The target is a LuxR family transcriptional regulator from Variovorax.

Target sequence: MSAAQRVASGAQRDVGRPVHGGDAIDLLESLTPAERTVARLAVDGLSYKEIARRLNRSFSTVDHQLRSARSKLGVSSTARLVNLMSGTRAH

Starting minibinder sequence: MSAIERALAKITDPEERAEFMEIVDRLMELMDRPKTPEEQAEYVELLIRENRFLAKYLGEPEWSPEDLQ

Here is the predicted structure of the unmutated complex.
């Protein structure tokens, strides 16, 4: 078992608590750079068409990367993704 | 140049070119809006077909249908 798996399943999770900023940063590290980029643009409000155009990626690639990002982060919707990533945004 | 434009530039077979353009056009109609279950199934199928064209003409990786559900 890796240290990352222990962190996700260990004593830090003795109650089903909301994600905190530190926990969100750990989850974001599970994303590939491509996944993180599309997730950030989606949080910024860009549509899938706009993301594809901005990044020079196909529609299938953008959709696939965003689905993968949501799965890895354990969120079921873009709205929940926005809530999760708002706590990790640097200014 | 977008991946779609790059692929389109390489497709010379008229039937394949027309098929690819129809896939892209339908995806643009379905993207970024609420979809019925039937439209969602069509959308996922079209994403897979787009990916296969990009793999053939641009060398992009093929991903499995399970990756999109």
């Amino acid at each position: 078992m890796s240290a990352a798996q222990r962190v996700a399943s260990g004593a830090q999770r003795d109650v089903g608590r909301p994600v905190h900023g530190g926990d969100a940063i750990d989850l974001l590290e599970s994303l590939t750079p491509a996944e993180r980029t599309v997730a950030r643009l989606a949080v910024d409000g860009l549509s899938y068409k706009e993301i594809a155009r901005r990044l020079n990626r196909s529609f299938s690639t953008v959709d696939h990367q965003l689905r993968s990002a949501r799965s890895k982060l354990g969120v079921s919707s873009t709205a929940r993704l926005v809530n999760l990533m708002s706590g990790t945004r640097a200014h | 140049m977008s991946a779609i434009e790059r692929a389109l530039a390489k497709i010379t077979d008229p039937e394949e070119r027309a098929e690819f353009m129809e896939i892209v056009d339908r995806l643009m109609e379905l993207m970024d809006r609420p979809k019925t279950p039937e439209e969602q199934a069509e959308y996922v199928e079209l994403l897979i077909r787009e990916n296969r064209f990009l793999a053939k003409y641009l060398g992009e990786p093929e991903w499995s249908p399970e990756d999109l559900q």

All structures and binding outcomes described here are computed from models of the complex, not measured.

## Candidate 1

The predicted effect of Leu54→Arg is a decrease in binding. Leu54, in the binder's third helix, rests against target Ser58, whereas the arginine variant has no reliably modelled pose. A long, charged side chain may be hard to accommodate here. The starting design remains the parent sequence.

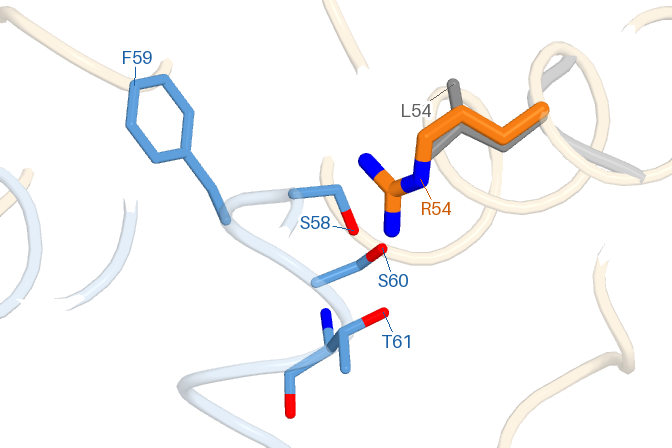
Leu54→Arg overlaid on the parent's pose, with the old side chain gray, the new one orange, and target Ser58, Phe59, Ser60 and Thr61 blue. Here and below, any dashes link polar atoms that lie close in one sampled model; only those that persist from model to model count as bonds in the text.

## Candidate 2

The prediction flags Trp63→Leu + Leu68→Phe as a possible large gain in affinity. In the binder's C-terminal loop, Leu63 preserves tryptophan's contacts with target Ser60 and His64. Phe68 keeps its predecessor's backbone hydrogen bond to target Arg67 and adds packing against Ser60, Asp63, His64 and Arg67. Binder Asp32 also gains contact with target Lys49. The broad aromatic ring plausibly helps, but neither mutation is tested alone. Both enter the parent sequence.

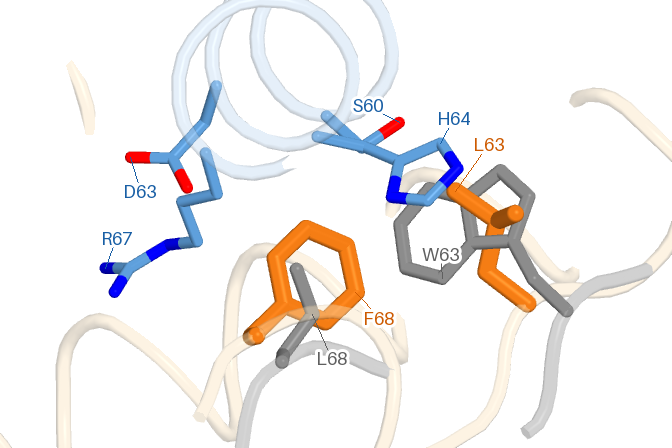
Trp63→Leu + Leu68→Phe beside target Ser60, Asp63, His64 and Arg67, with the old binder overlaid on the new pose.

## Candidate 3

For Asp32→Thr + Glu50→Tyr, we would expect far weaker binding than the parent's. Binder Asp32, in a loop, hydrogen-bonds to the backbone of target Tyr48 and Lys49. Glu50, in the third helix, bonds to the backbone of target Phe59 and Ser60 and to the Ser60 side chain. The variant cannot be placed with confidence, and losing either carboxylate could be responsible.

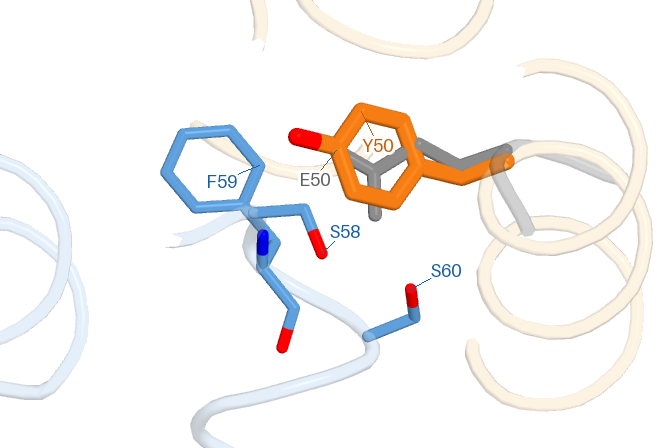
Glu50→Tyr overlaid on the parent's pose, near target Ser58, Phe59 and Ser60.

## Candidate 4

In this model, Leu47→His + Asp67→Ser appears to leave the binder far worse at binding. Leu47, in the third helix, lies against target Phe59, Ser60 and Asp63, while binder loop residue Asp67 contacts target His64. The new pose is uncertain. Polar histidine may suit the phenyl ring less well than leucine does, although the two mutations cannot be separated.

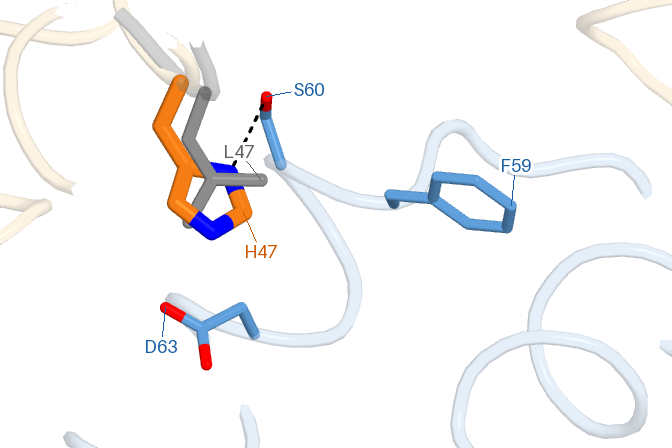
Leu47→His with target Phe59, Ser60 and Asp63.

## Candidate 5

The computed change for Asp32→Phe is a large decrease in binding. No dependable pose emerges, but phenylalanine's side chain cannot accept the hydrogen bonds that aspartate takes from the target backbone at Tyr48 and Lys49. This single mutation suggests that hydrophobic bulk is no substitute for them.

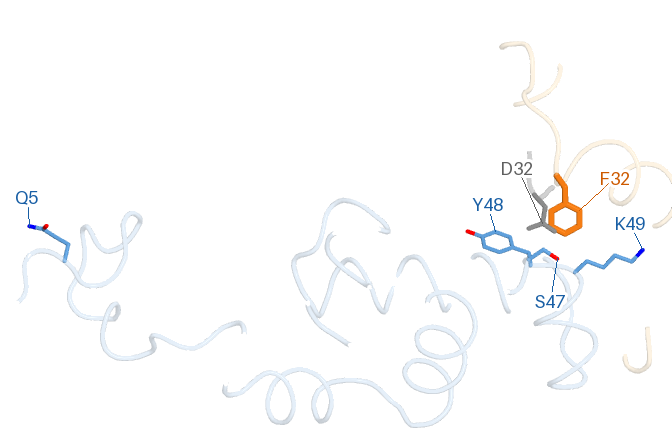
Asp32→Phe with target Gln5, Ser47, Tyr48 and Lys49.

## Candidate 6

Ala3→Glu + Asp32→Arg raises the possibility of a large loss in predicted affinity. Ala3, in the binder's first helix, sits against target Arg57 and Ser58, and the variant's contacts cannot be established. Glutamate may crowd that spot, while arginine reverses the charge at position 32 and removes its hydrogen-bond acceptors. Either could contribute.

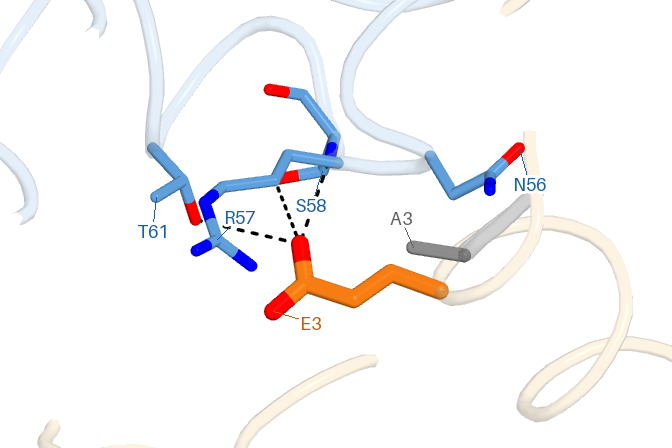
Ala3→Glu with target Asn56, Arg57, Ser58 and Thr61.

## Candidate 7

The Leu63→Pro variant is expected to bind far more weakly than the parent sequence. Leucine, like tryptophan before it, contacts target Ser60 and His64; with proline, no convincing complex emerges. Proline offers less reach and restricts the backbone, which may distort the binder's loop.

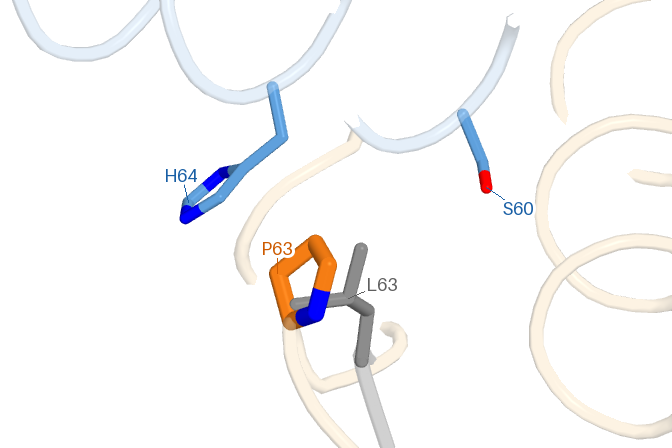
Leu63→Pro overlaid on the parent's pose, beside target Ser60 and His64.

## Candidate 8

As modelled, Leu54→Ala appears to make the binder far better at binding. Alanine only grazes target Ser58, where leucine packed, but contacts shift elsewhere. Binder Arg6 and the backbone of Ala3 gain hydrogen bonds to target Asn56, and binder Glu50 settles against Ser58. Binder Ala3, Met31 and Asp32 lose packing with target Ser58, Tyr48 and Lys49, respectively.

A smaller side chain probably lets the binder seat more favorably, a reading consistent with arginine's poor showing here. Ala54 joins the parent sequence.

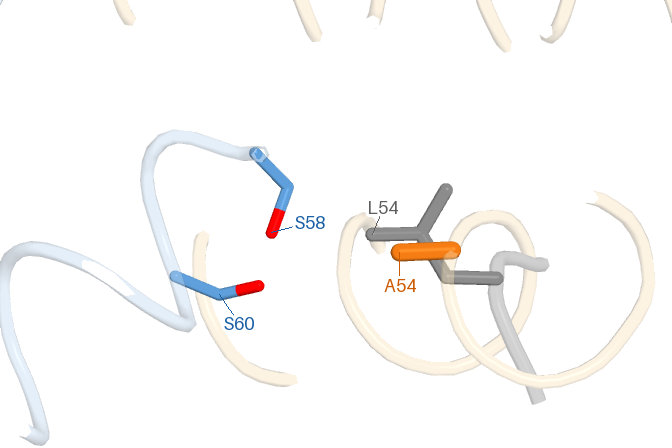
Leu54→Ala with target Ser58 and Ser60.

## Candidate 9

The predicted change in binding for Gln69→Ala is essentially none. The binder's last residue only brushes target Arg67 in either form, so its side chain seems to contribute little. The parent keeps Gln69.

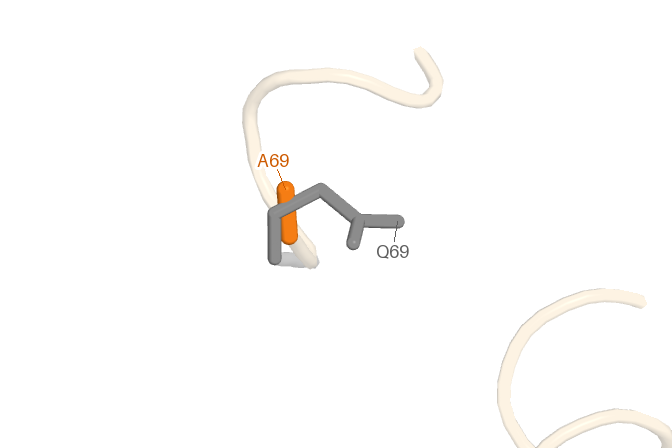
Gln69→Ala, with no target residue close enough to be drawn.

## Candidate 10

The model flags Asp32→His + Gln69→Asp for a possible loss of affinity. His32 makes no lasting target contact, giving up aspartate's packing against Ser47 and Tyr48 and its bonds to the target backbone. The backbone of binder Met28 also loses its hydrogen bond to target Lys49. Position 69 stays marginal, making position 32 the likelier cause.

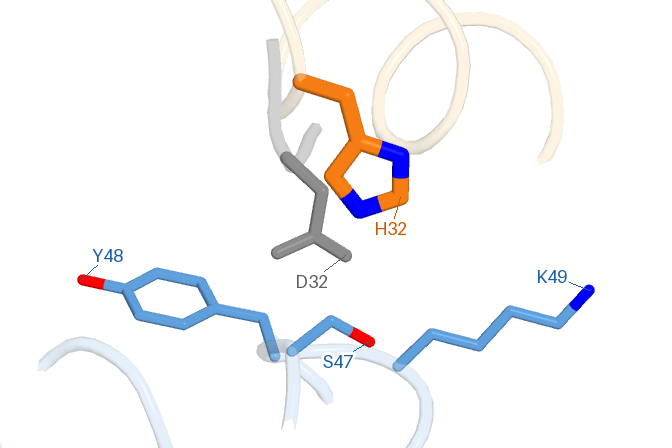
Asp32→His with target Ser47, Tyr48 and Lys49.

## Candidate 11

For Asp67→Gln, we would expect binding on par with the parent's. Both residues lie against target His64 and hydrogen-bond to it through their own backbone, which may explain the tolerance. Binder Met28 loses packing against target Lys49 at no evident cost. The mutation is not carried forward.

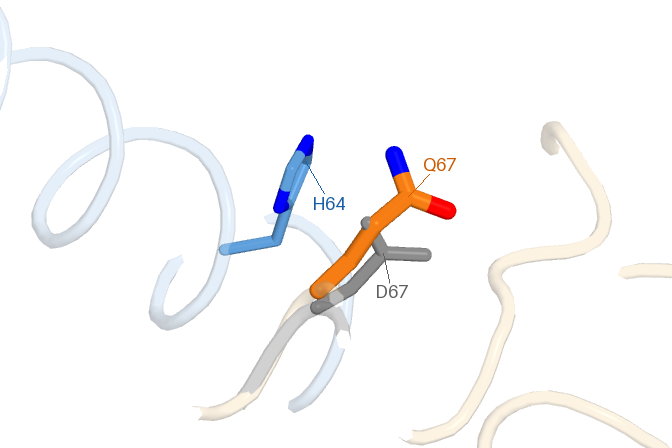
Asp67→Gln beside target His64.

## Candidate 12

In the model, Asn51→His + Ala54→Gln appears to leave binding far poorer. These third-helix positions lie at the edge of contact with target Ser60 and Ser58, respectively, and the variant has no trustworthy pose. Renewed crowding at position 54 would fit the leucine and arginine results, though His51 may also interfere.

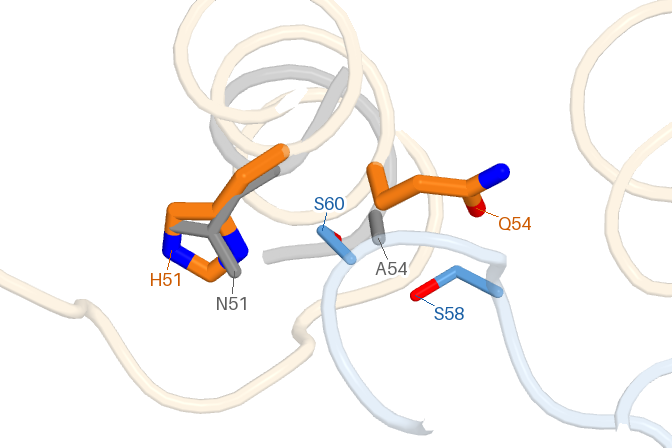
Asn51→His + Ala54→Gln with target Ser58 and Ser60.

## Candidate 13

The computed effect of Glu50→Tyr + Glu60→Met is a large decrease in binding. Binder loop residue Glu60 hydrogen-bonds to target Ser58 and Thr61, complementing Glu50's bonds to target Phe59 and Ser60. The variant's placement is unresolved. Removing both carboxylates probably dismantles this network, but each mutation's share is unknown.

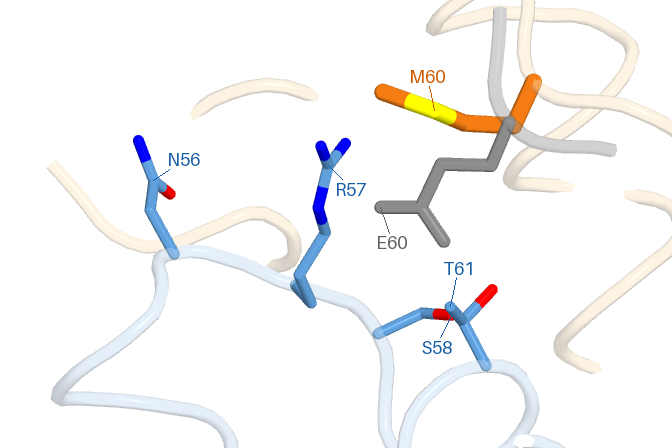
Glu60→Met overlaid on the parent's pose, near target Asn56, Arg57, Ser58 and Thr61.

## Candidate 14

For Asp32→Trp, the prediction signals a possible large loss of affinity. Tryptophan packs against target Ser47 and Lys49 but lacks aspartate's bonds to the target backbone. Binder Met28 loses its backbone bond to Lys49, and binder Glu60 its packing against target Ser58. Polar pairing again seems to matter more here than size.

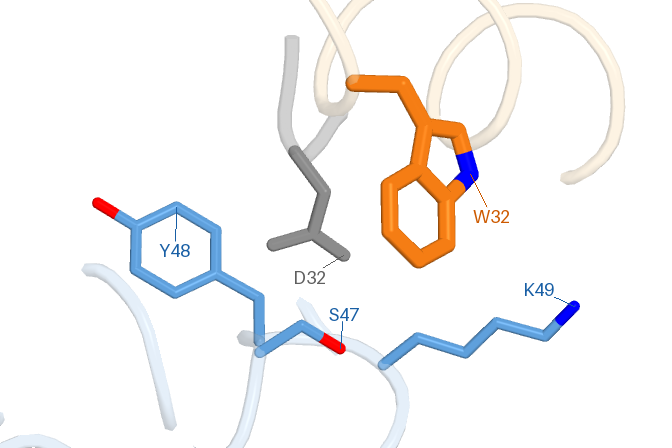
Asp32→Trp with target Ser47, Tyr48 and Lys49.

## Candidate 15

The Ser2→Leu + Ala3→Gly variant is expected to bind more weakly than the parent sequence. Binder position 2 hardly reaches target Asn56 before or after. Gly3 retains the backbone bond to Asn56 but loses alanine's contact with target Arg57. The missing methyl group, or a more flexible helix, is a plausible cause, though Leu2 is not excluded.

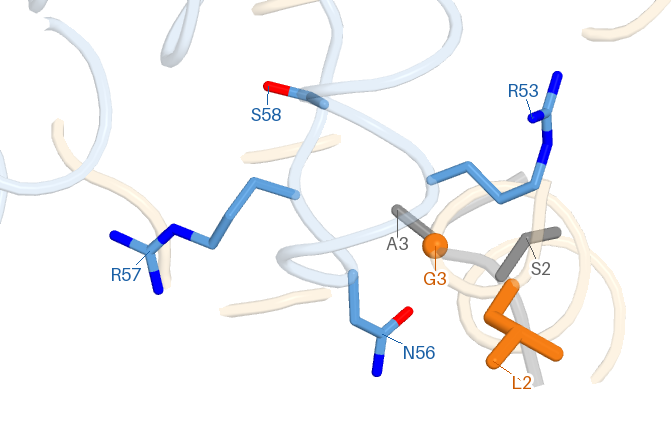
Ser2→Leu + Ala3→Gly with target Arg53, Asn56, Arg57 and Ser58.

## Candidate 16

In this model, Met1→Phe appears to leave binding neither better nor worse. The backbone of binder Met1 hydrogen-bonds to target Asn56, whereas Phe1 has no persistent contact. A bond at a flexible chain end may be worth little. The parent keeps Met1.

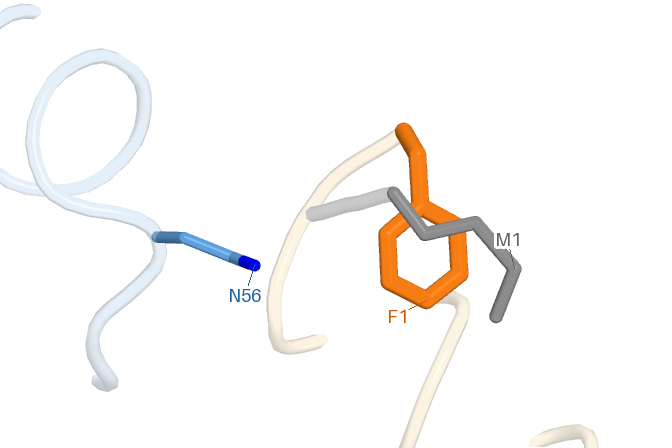
Met1→Phe near target Asn56.

## Candidate 17

For Pro61→Tyr, predicted binding shows no appreciable change. Proline, in the binder's C-terminal loop, only skims target Thr61, and tyrosine finds no stable partner, so little seems to be gained or lost. Pro61 stays.

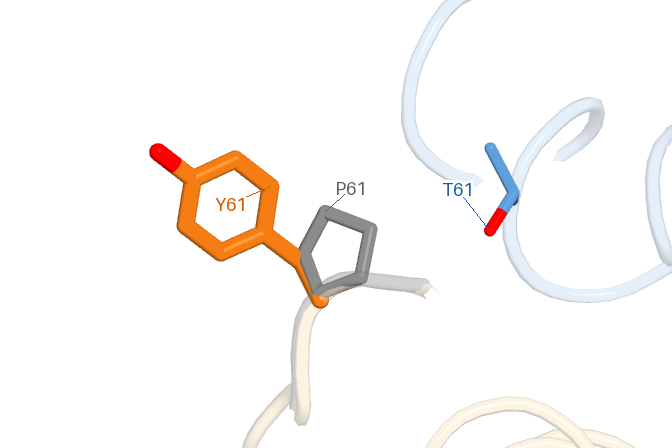
Pro61→Tyr near target Thr61.

## What the predictions favor

The best design overall is candidate 8, which carries Leu54→Ala + Trp63→Leu + Leu68→Phe. Its interface is modelled with confidence, and it is predicted to bind far better than the start.

Final sequence: MSAIERALAKITDPEERAEFMEIVDRLMELMDRPKTPEEQAEYVELLIRENRFAAKYLGEPELSPEDFQ

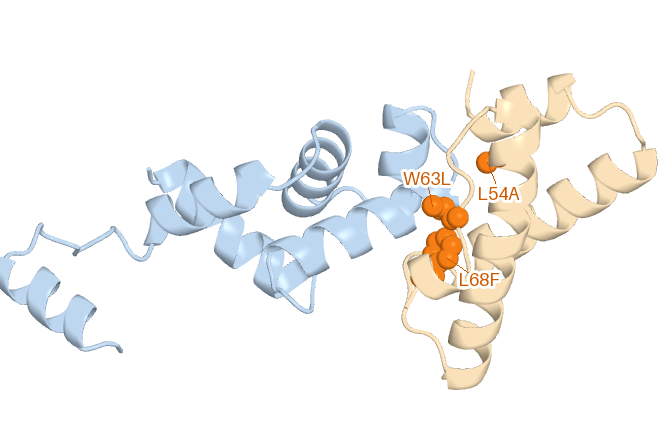
The final complex, with the target pale blue, the binder pale orange, and side chains that differ from the start as orange spheres.

The predictions favor a binder that surrounds target Phe59 with nonpolar side chains, here Ile4, Leu27, Met28, Met31 and Leu47, and offers carboxylates to nearby backbone and hydroxyl groups. Binder Asp32, paired with the backbone of target Tyr48 and Lys49, is the best-supported case. Binder Glu50 and Glu60 engage the target from Ser58 to Thr61, though they are tested only in combined mutations.

The models also favor a small residue at binder position 54, alanine at position 3, and Leu63 together with Phe68 against the target helix bearing His64 and Arg67. Binder positions 1, 61, 67 and 69 tolerate the single substitutions tried. The predictions argue against replacing the anchoring carboxylates, adding bulk at position 54 or placing proline at 63 and, less certainly, against a polar residue at 47.